The target is a helix-turn-helix domain-containing protein from Rhodobacterales.

Here is its sequence: MTQQKPEAECEPLNLLADWISREQLAQELGLTSDTLSRWEARRMGPPCTRIGRKTLYRRASVQDWIRAQEQVHPVRKSRGRS

And here is the starting nanobody, numbered sequentially along the chain: QVQLQESGGGLVAAGGSLRLSCAASGNVANIFYTGWYRQAPGKERELVASILAGGLTFYADSVKGRFTISRDNAKNTVYLAMASLKPEDTAVYYCAAFQFNEGADADDPSGMKMYWGQGTQVTVSS

Backbone model:
Amino acid sequence: MTQQKPEAECEPLNLLADWISREQLAQELGLTSDTLSRWEARRMGPPCTRIGRKTLYRRASVQDWIRAQEQVHPVRKSRGRS
Amino acid sequence: QVQLQESGGGLVAAGGSLRLSCAASGNVANIFYTGWYRQAPGKERELVASILAGGLTFYADSVKGRFTISRDNAKNTVYLAMASLKPEDTAVYYCAAFQFNEGADADDPSGMKMYWGQGTQVTVSS
């Protein structure tokens, strides 16, 4: 079994670019980690993966989630017909 | 709420460069995402590049290495620098911003809304 150890060299920027921690994502959005945790509990936030005690988000999944929020939030339930 | 105005579009020869600007005005607080999208005739709108409030960027595979998104917070403006342009990049380019409404509950992502500019045409001739 070949081991790929990202030991000190290799692709620190690429790894960070693909995955971000909950704390980092909260900072990027101007929110708190607790807010993101509550979103996860309500199944409303971007999808995440738990690795040990760390919660990680893929950058592409965050982007896809943001794009999907446009479609979710414009729904006004036709209240304008009243 | 926020108003977005794109500028910088036009006609450019293949291999050329162009810089789009997205100037935000009105209520510019709490913008946590700005994205550039494009739509070619007969195609669906697609994301080109985006930048989060903290500076994290995303690029579509088709533009990586050629396009660069950046932000000037003092001017409330997000830029898309486009280099090595190809005829396939021909489209109307739209700026979009995702903003948390003032007073909205941050624990509920439905308090976020996306606002769009009117678009700027980019035409790349072969």

The structures are models, and every effect on binding is a computed estimate that no experiment has tested.

We begin in the binder's CDR3 with p.Pro109Phe. The proline rests against the target's Trp39, Met44 and Trp65. By the model's reckoning, this mutant binds more strongly than the starting design, so it becomes the incumbent, our best design so far. Phenylalanine keeps those neighbors and reaches target Gly45, while binder Tyr37 gains a hydrogen bond to target Glu70. An aromatic ring probably covers this hydrophobic patch more fully.

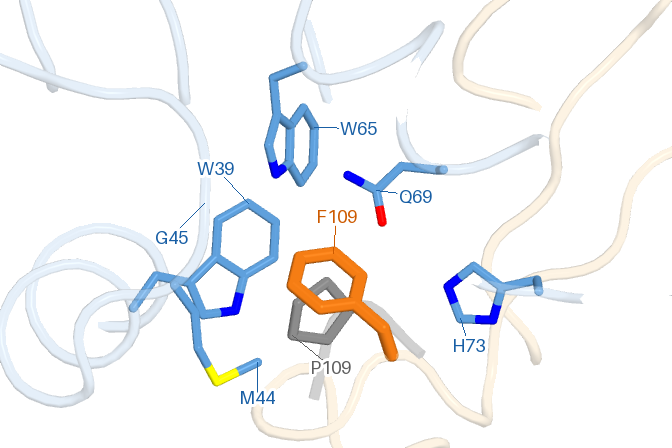
Here is p.Pro109Phe near target Trp39, Met44 and Trp65, with the old side chain gray, the new one orange and the target blue. Only one of the repeated predictions is pictured each time, with dashes for its possible hydrogen bonds; the description keeps to bonds found in a majority of the models.

Next is p.Ala53Leu in CDR2, where the alanine makes a backbone-to-backbone hydrogen bond with target Glu28. The binder's predicted hold tightens, and we carry the leucine forward. The bond remains, and the changes lie elsewhere: binder Phe100 meets target Leu29, binder Asp107 forms a salt bridge with target Arg42, and binder Ala106 loses its backbone bond to target Trp39. Leucine adds no contact itself, so its benefit may be indirect.

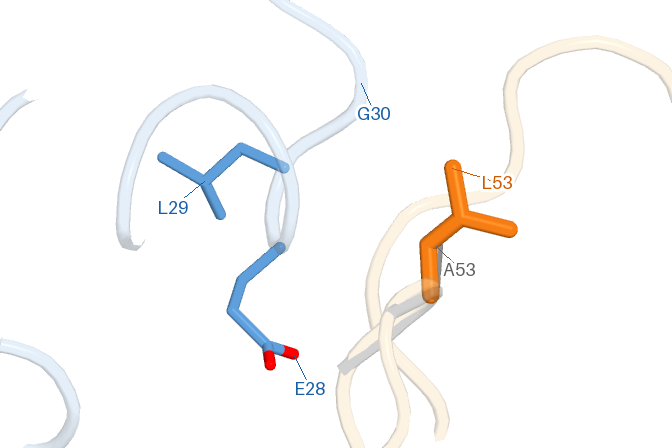
We see p.Ala53Leu beside target Glu28, Leu29 and Gly30.

Now take p.Phe100Ala, in CDR3. This ring lies against target Leu29, Leu31 and Trp39. Computed affinity worsens sharply, and the incumbent stays. Alanine makes no lasting contact, presumably because a methyl group cannot span that hydrophobic surface.

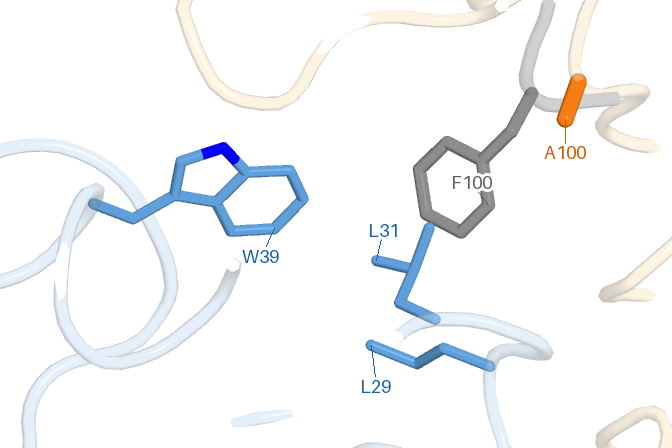
This is p.Phe100Ala, with target Leu29, Leu31 and Trp39.

In the same loop, p.Ala106Glu replaces a residue that only grazes target Arg38, Arg42 and Met44. Predicted recognition of the target is about equal to the incumbent's, so we keep alanine. The glutamate merely brushes target Trp39 and forms no salt bridge, which suggests a peripheral position.

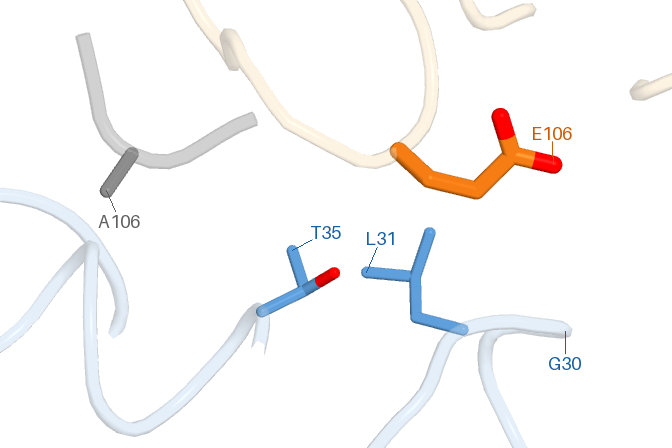
For p.Ala106Glu, the old binder is laid onto the new pose, near target Gly30, Leu31 and Thr35.

Back in CDR2, p.Phe58Asp replaces a ring that leans on target Gln63. The prediction: a worse binder, which we set aside. Aspartate still touches Gln63, but binder Tyr33 loses its hydrogen bond to that residue. A small, charged group may support this area less well than a broad ring.

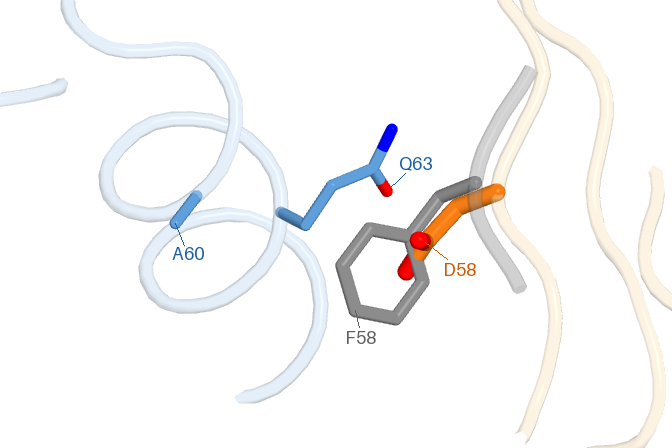
Here p.Phe58Asp appears with target Ala60 and Gln63.

Then comes p.Tyr33Ser + p.Met114Trp. In CDR1, the tyrosine hydrogen-bonds to target Gln63 and contacts Ile66; in CDR3, the methionine touches target Glu70, His73 and Val75. The model rates this mutant far weaker than the incumbent, and neither substitution survives. Serine hardly reaches Ile66, tryptophan settles against Ile66 and Glu70, and binder Tyr37 loses its bond to Glu70. Lost aromatic packing or added bulk could be responsible; the pair cannot tell us which.

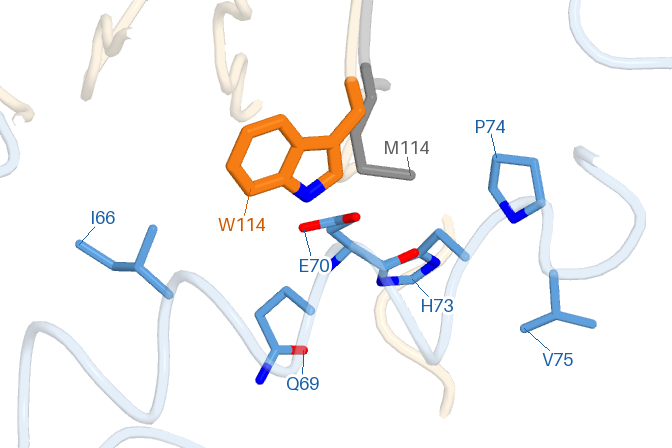
The p.Met114Trp substitution is drawn with target Ile66, Glu70, His73 and Val75.

Consider p.Leu56Phe in CDR2. The leucine sits against target Glu28 and Arg59, and its backbone hydrogen-bonds to Glu28. The modeled hold loosens, so leucine stays. Phenylalanine preserves these contacts and adds target Ile20, while binder Trp116 parts from target Val75. The contacts do not readily explain the loss, though the site may prefer leucine's shape.

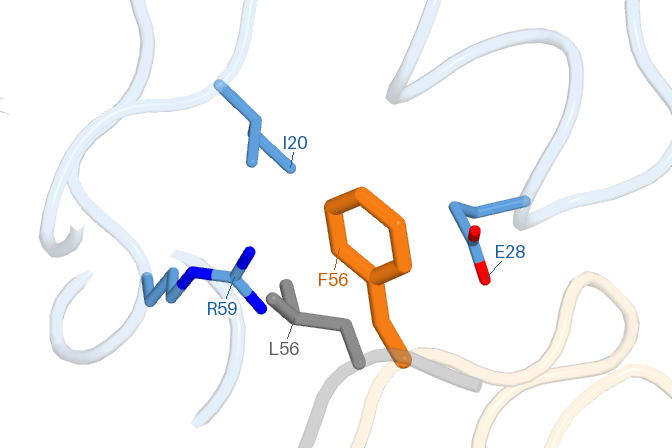
We see p.Leu56Phe among target Ile20, Glu28 and Arg59.

We turn to p.Phe32Ala + p.Thr57Ile. The CDR1 phenylalanine touches target Leu29 and Ile66, and the CDR2 threonine bonds through its backbone to target Arg59. Predicted affinity falls, and we drop both substitutions. Isoleucine keeps the backbone bond, but alanine no longer reaches Ile66, and binder Phe100 loses target Leu29. Thinner hydrophobic packing is a plausible cause, although neither change is tested alone.

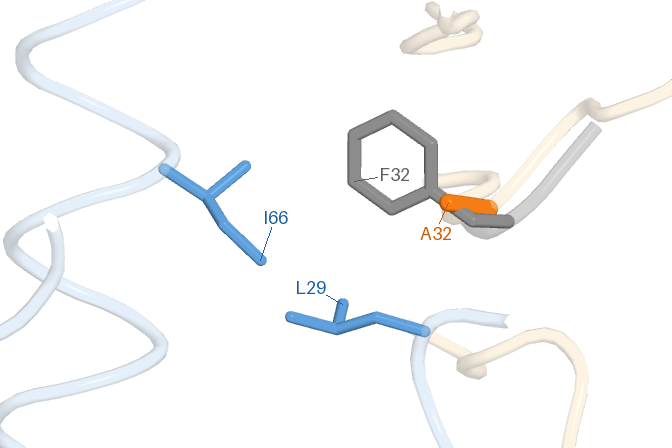
This is p.Phe32Ala, with target Leu29 and Ile66.

Next we have p.Gly54Ala + p.Met112Ile. The CDR2 glycine makes backbone hydrogen bonds with target Glu28, and the CDR3 methionine touches target Gln69. Predicted recognition improves, and this mutant becomes the incumbent. Alanine gives up the bond to Glu28's backbone but keeps the other and nestles against target Gln27 and Glu28, while isoleucine still meets Gln69. Binder Leu53 now packs against Glu28 too, and binder Leu52 trades target Leu29 for Ile66. A snugger CDR2 may be the reason, but the credit belongs to the pair.

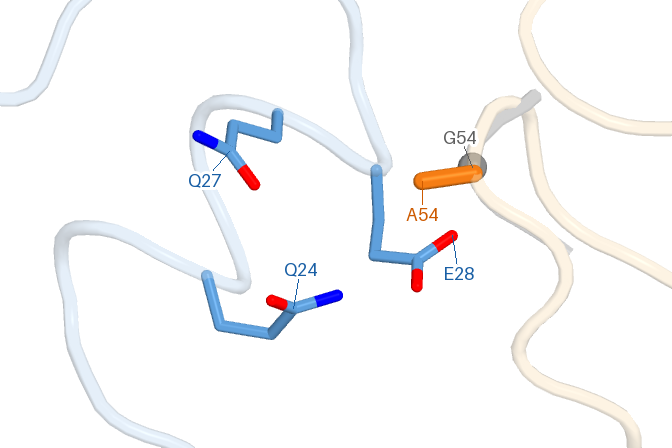
Here is p.Gly54Ala beside target Gln24, Gln27 and Glu28.

With p.Leu56Arg, we revisit the leucine now lying against target Ile20, Glu28 and Arg59. The prediction: a much worse binder, so the incumbent stands. The model finds no reliable placement for this mutant, leaving us no contacts to read. A long, charged side chain may be hard to accommodate beside Ile20 and Arg59.

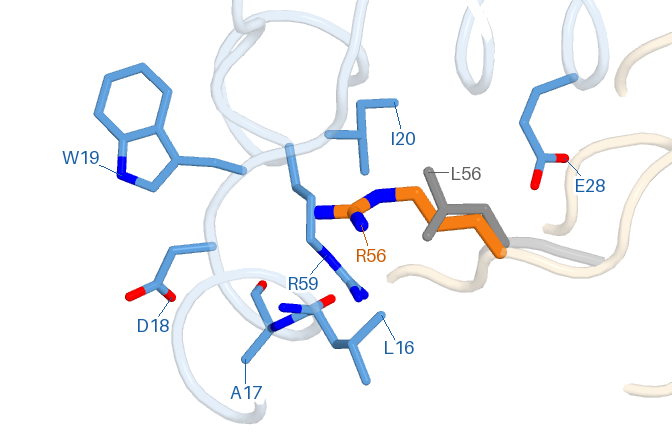
The p.Leu56Arg mutant is laid onto the earlier design's pose, near target Ile20, Glu28 and Arg59.

In CDR3 we try p.Phe98Ser + p.Lys113Arg. The phenylalanine touches target Ile66 and Glu70, while the lysine has no stable partner. By the model's reckoning, this mutant binds about as well as the incumbent, which we retain. Serine loses the ring's contacts, and arginine only skims target Val75. New packing elsewhere, including binder Ile112 against target Trp65, may compensate.

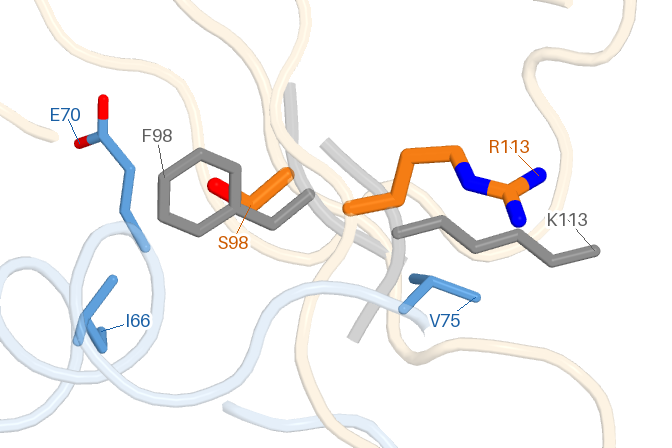
We see p.Phe98Ser + p.Lys113Arg with target Ile66, Glu70 and Val75.

Now p.Leu56Asp puts a negative charge where leucine meets target Ile20, Glu28 and Arg59. The predicted hold loosens drastically, and leucine remains. Again, the model cannot place the binder with confidence. Since both charges fare very poorly and phenylalanine also falls short, I infer that this site wants a moderately sized aliphatic group.

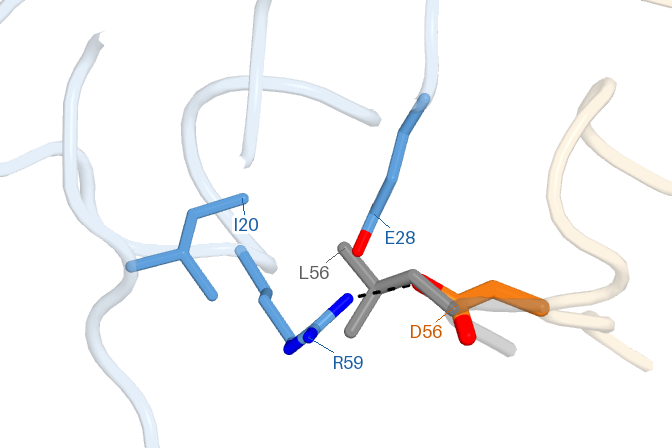
This is p.Leu56Asp among target Ile20, Glu28 and Arg59.

On to p.Ala106Asp. In the present incumbent, this alanine touches target Arg38 and bonds through its backbone to target Trp39. Computed affinity is roughly maintained, and we keep alanine. Aspartate has only a glancing contact with Arg38, which gains a hydrogen bond from the backbone of binder Asp105. As with glutamate, a nearby arginine seems insufficient to make an acid useful.

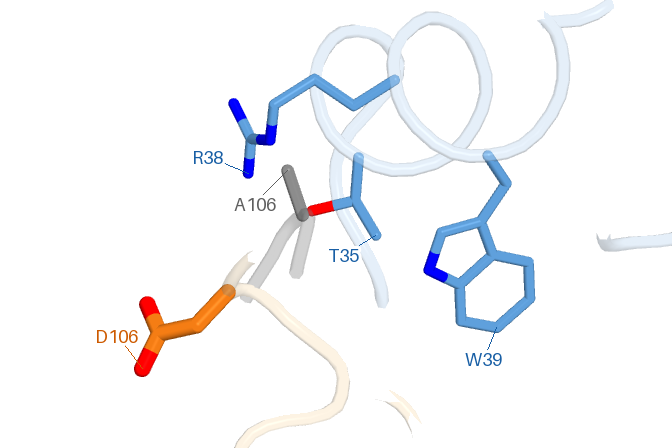
Here p.Ala106Asp appears with target Thr35, Arg38 and Trp39.

Then p.Met114Lys replaces the methionine resting on target Glu70. Predicted recognition is about level with the incumbent's, and methionine stays. Lysine lies against target Gln69 and Val72 without pairing with Glu70, and binder Tyr33 loses its bond to target Gln63. This position apparently tolerates another long, flexible side chain.

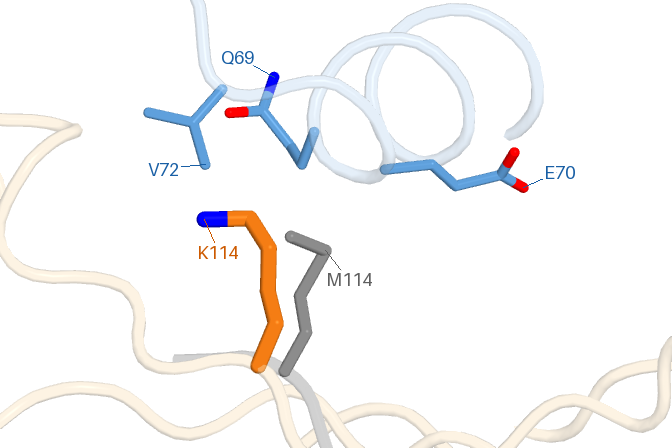
We see p.Met114Lys near target Gln69, Glu70 and Val72.

Take p.Tyr33Trp, at the tyrosine that bonds to target Gln63 and touches Ile66. The prediction: essentially no change in binding, so tyrosine is retained. Tryptophan keeps the Ile66 contact, but both it and binder Ser50 lack the bond to Gln63, while binder Ile112 gains a backbone bond to target His73. Alongside the serine mutant, this hints that the ring matters more than the hydroxyl.

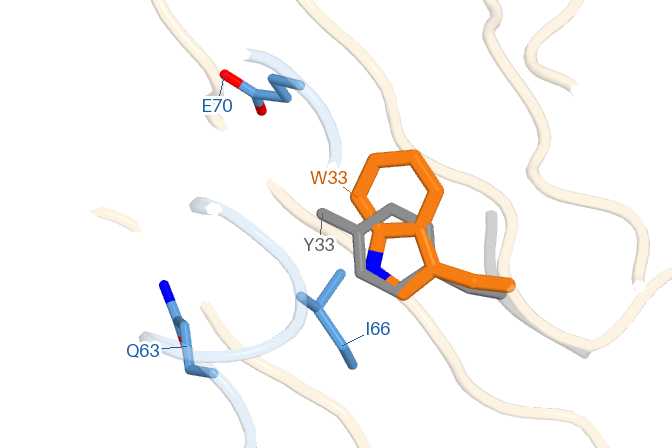
This is p.Tyr33Trp, with target Gln63, Ile66 and Glu70.

Now consider p.Leu53Gln + p.Phe100Tyr. The leucine packs against and backbone-bonds to target Glu28, and the phenylalanine contacts target Leu29, Leu31, Trp39 and Trp65. The model judges this mutant weaker than the incumbent, and we adopt neither change. Glutamine adds a hydrogen bond to the backbone of target Gly30, and tyrosine adds one to that of Leu29, but the ring leaves both tryptophans. The new bonds may not repay the lost packing, though we cannot apportion the blame.

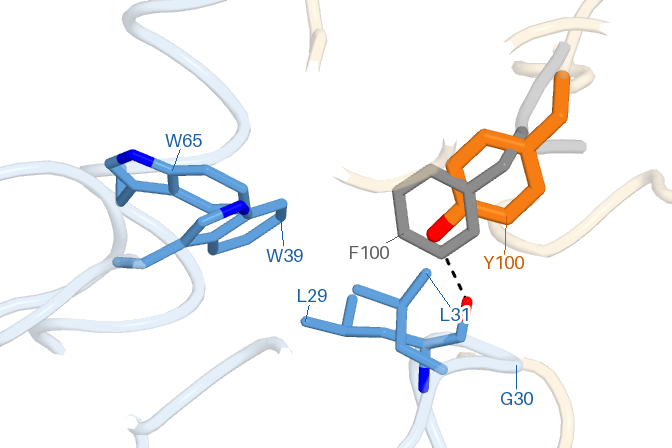
Here is p.Phe100Tyr among target Leu29, Leu31, Trp39 and Trp65.

In CDR2, p.Leu52Tyr replaces a leucine lying between target Glu28 and Ile66. The predicted hold loosens greatly, and we keep leucine. No dependable pose emerges, so crowding by the larger, more polar ring is only a guess.

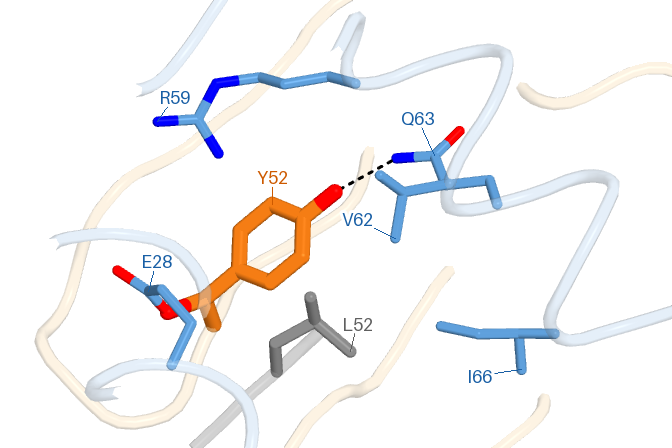
We see p.Leu52Tyr with target Glu28, Val62, Gln63 and Ile66.

The best design overall therefore carries p.Ala53Leu + p.Gly54Ala + p.Pro109Phe + p.Met112Ile. It is predicted to bind far better than the starting nanobody, with moderate confidence in the modeled interface.

Here is its sequence: QVQLQESGGGLVAAGGSLRLSCAASGNVANIFYTGWYRQAPGKERELVASILLAGLTFYADSVKGRFTISRDNAKNTVYLAMASLKPEDTAVYYCAAFQFNEGADADDFSGIKMYWGQGTQVTVSS

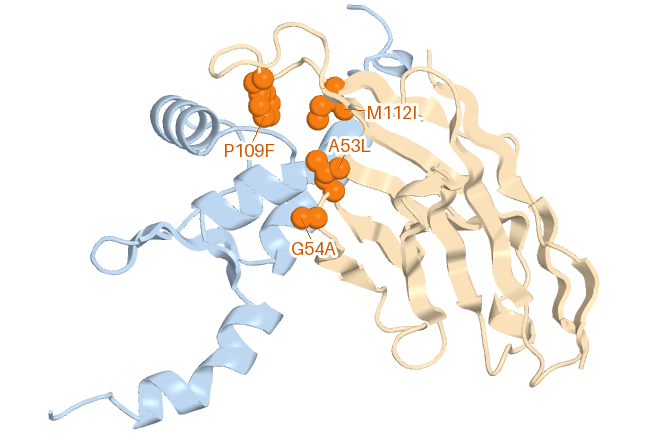
The whole final complex shows the target in pale blue, the binder in pale orange and the changed side chains as orange spheres.

So what does this target want? The predictions favor phenylalanines at binder positions 100 and 109, covering the hydrophobic surface formed by target Leu29, Leu31, Trp39, Met44 and Trp65. They favor a CDR2 whose backbone bonds to target Glu28 and Arg59, with leucines at 52, 53 and 56, and Ala54 accompanied by Ile112 in CDR3. Around target Leu29, Gln63 and Ile66, they support keeping rings at binder positions 32, 33 and 58, with the evidence clearest for 58.

Binder positions 106 and 114 look more forgiving, though the charges tried there bring no predicted gain. The models argue against shrinking Phe100, putting an acid at 58, enlarging Leu52 or Leu56 to an aromatic, and placing either charge at 56.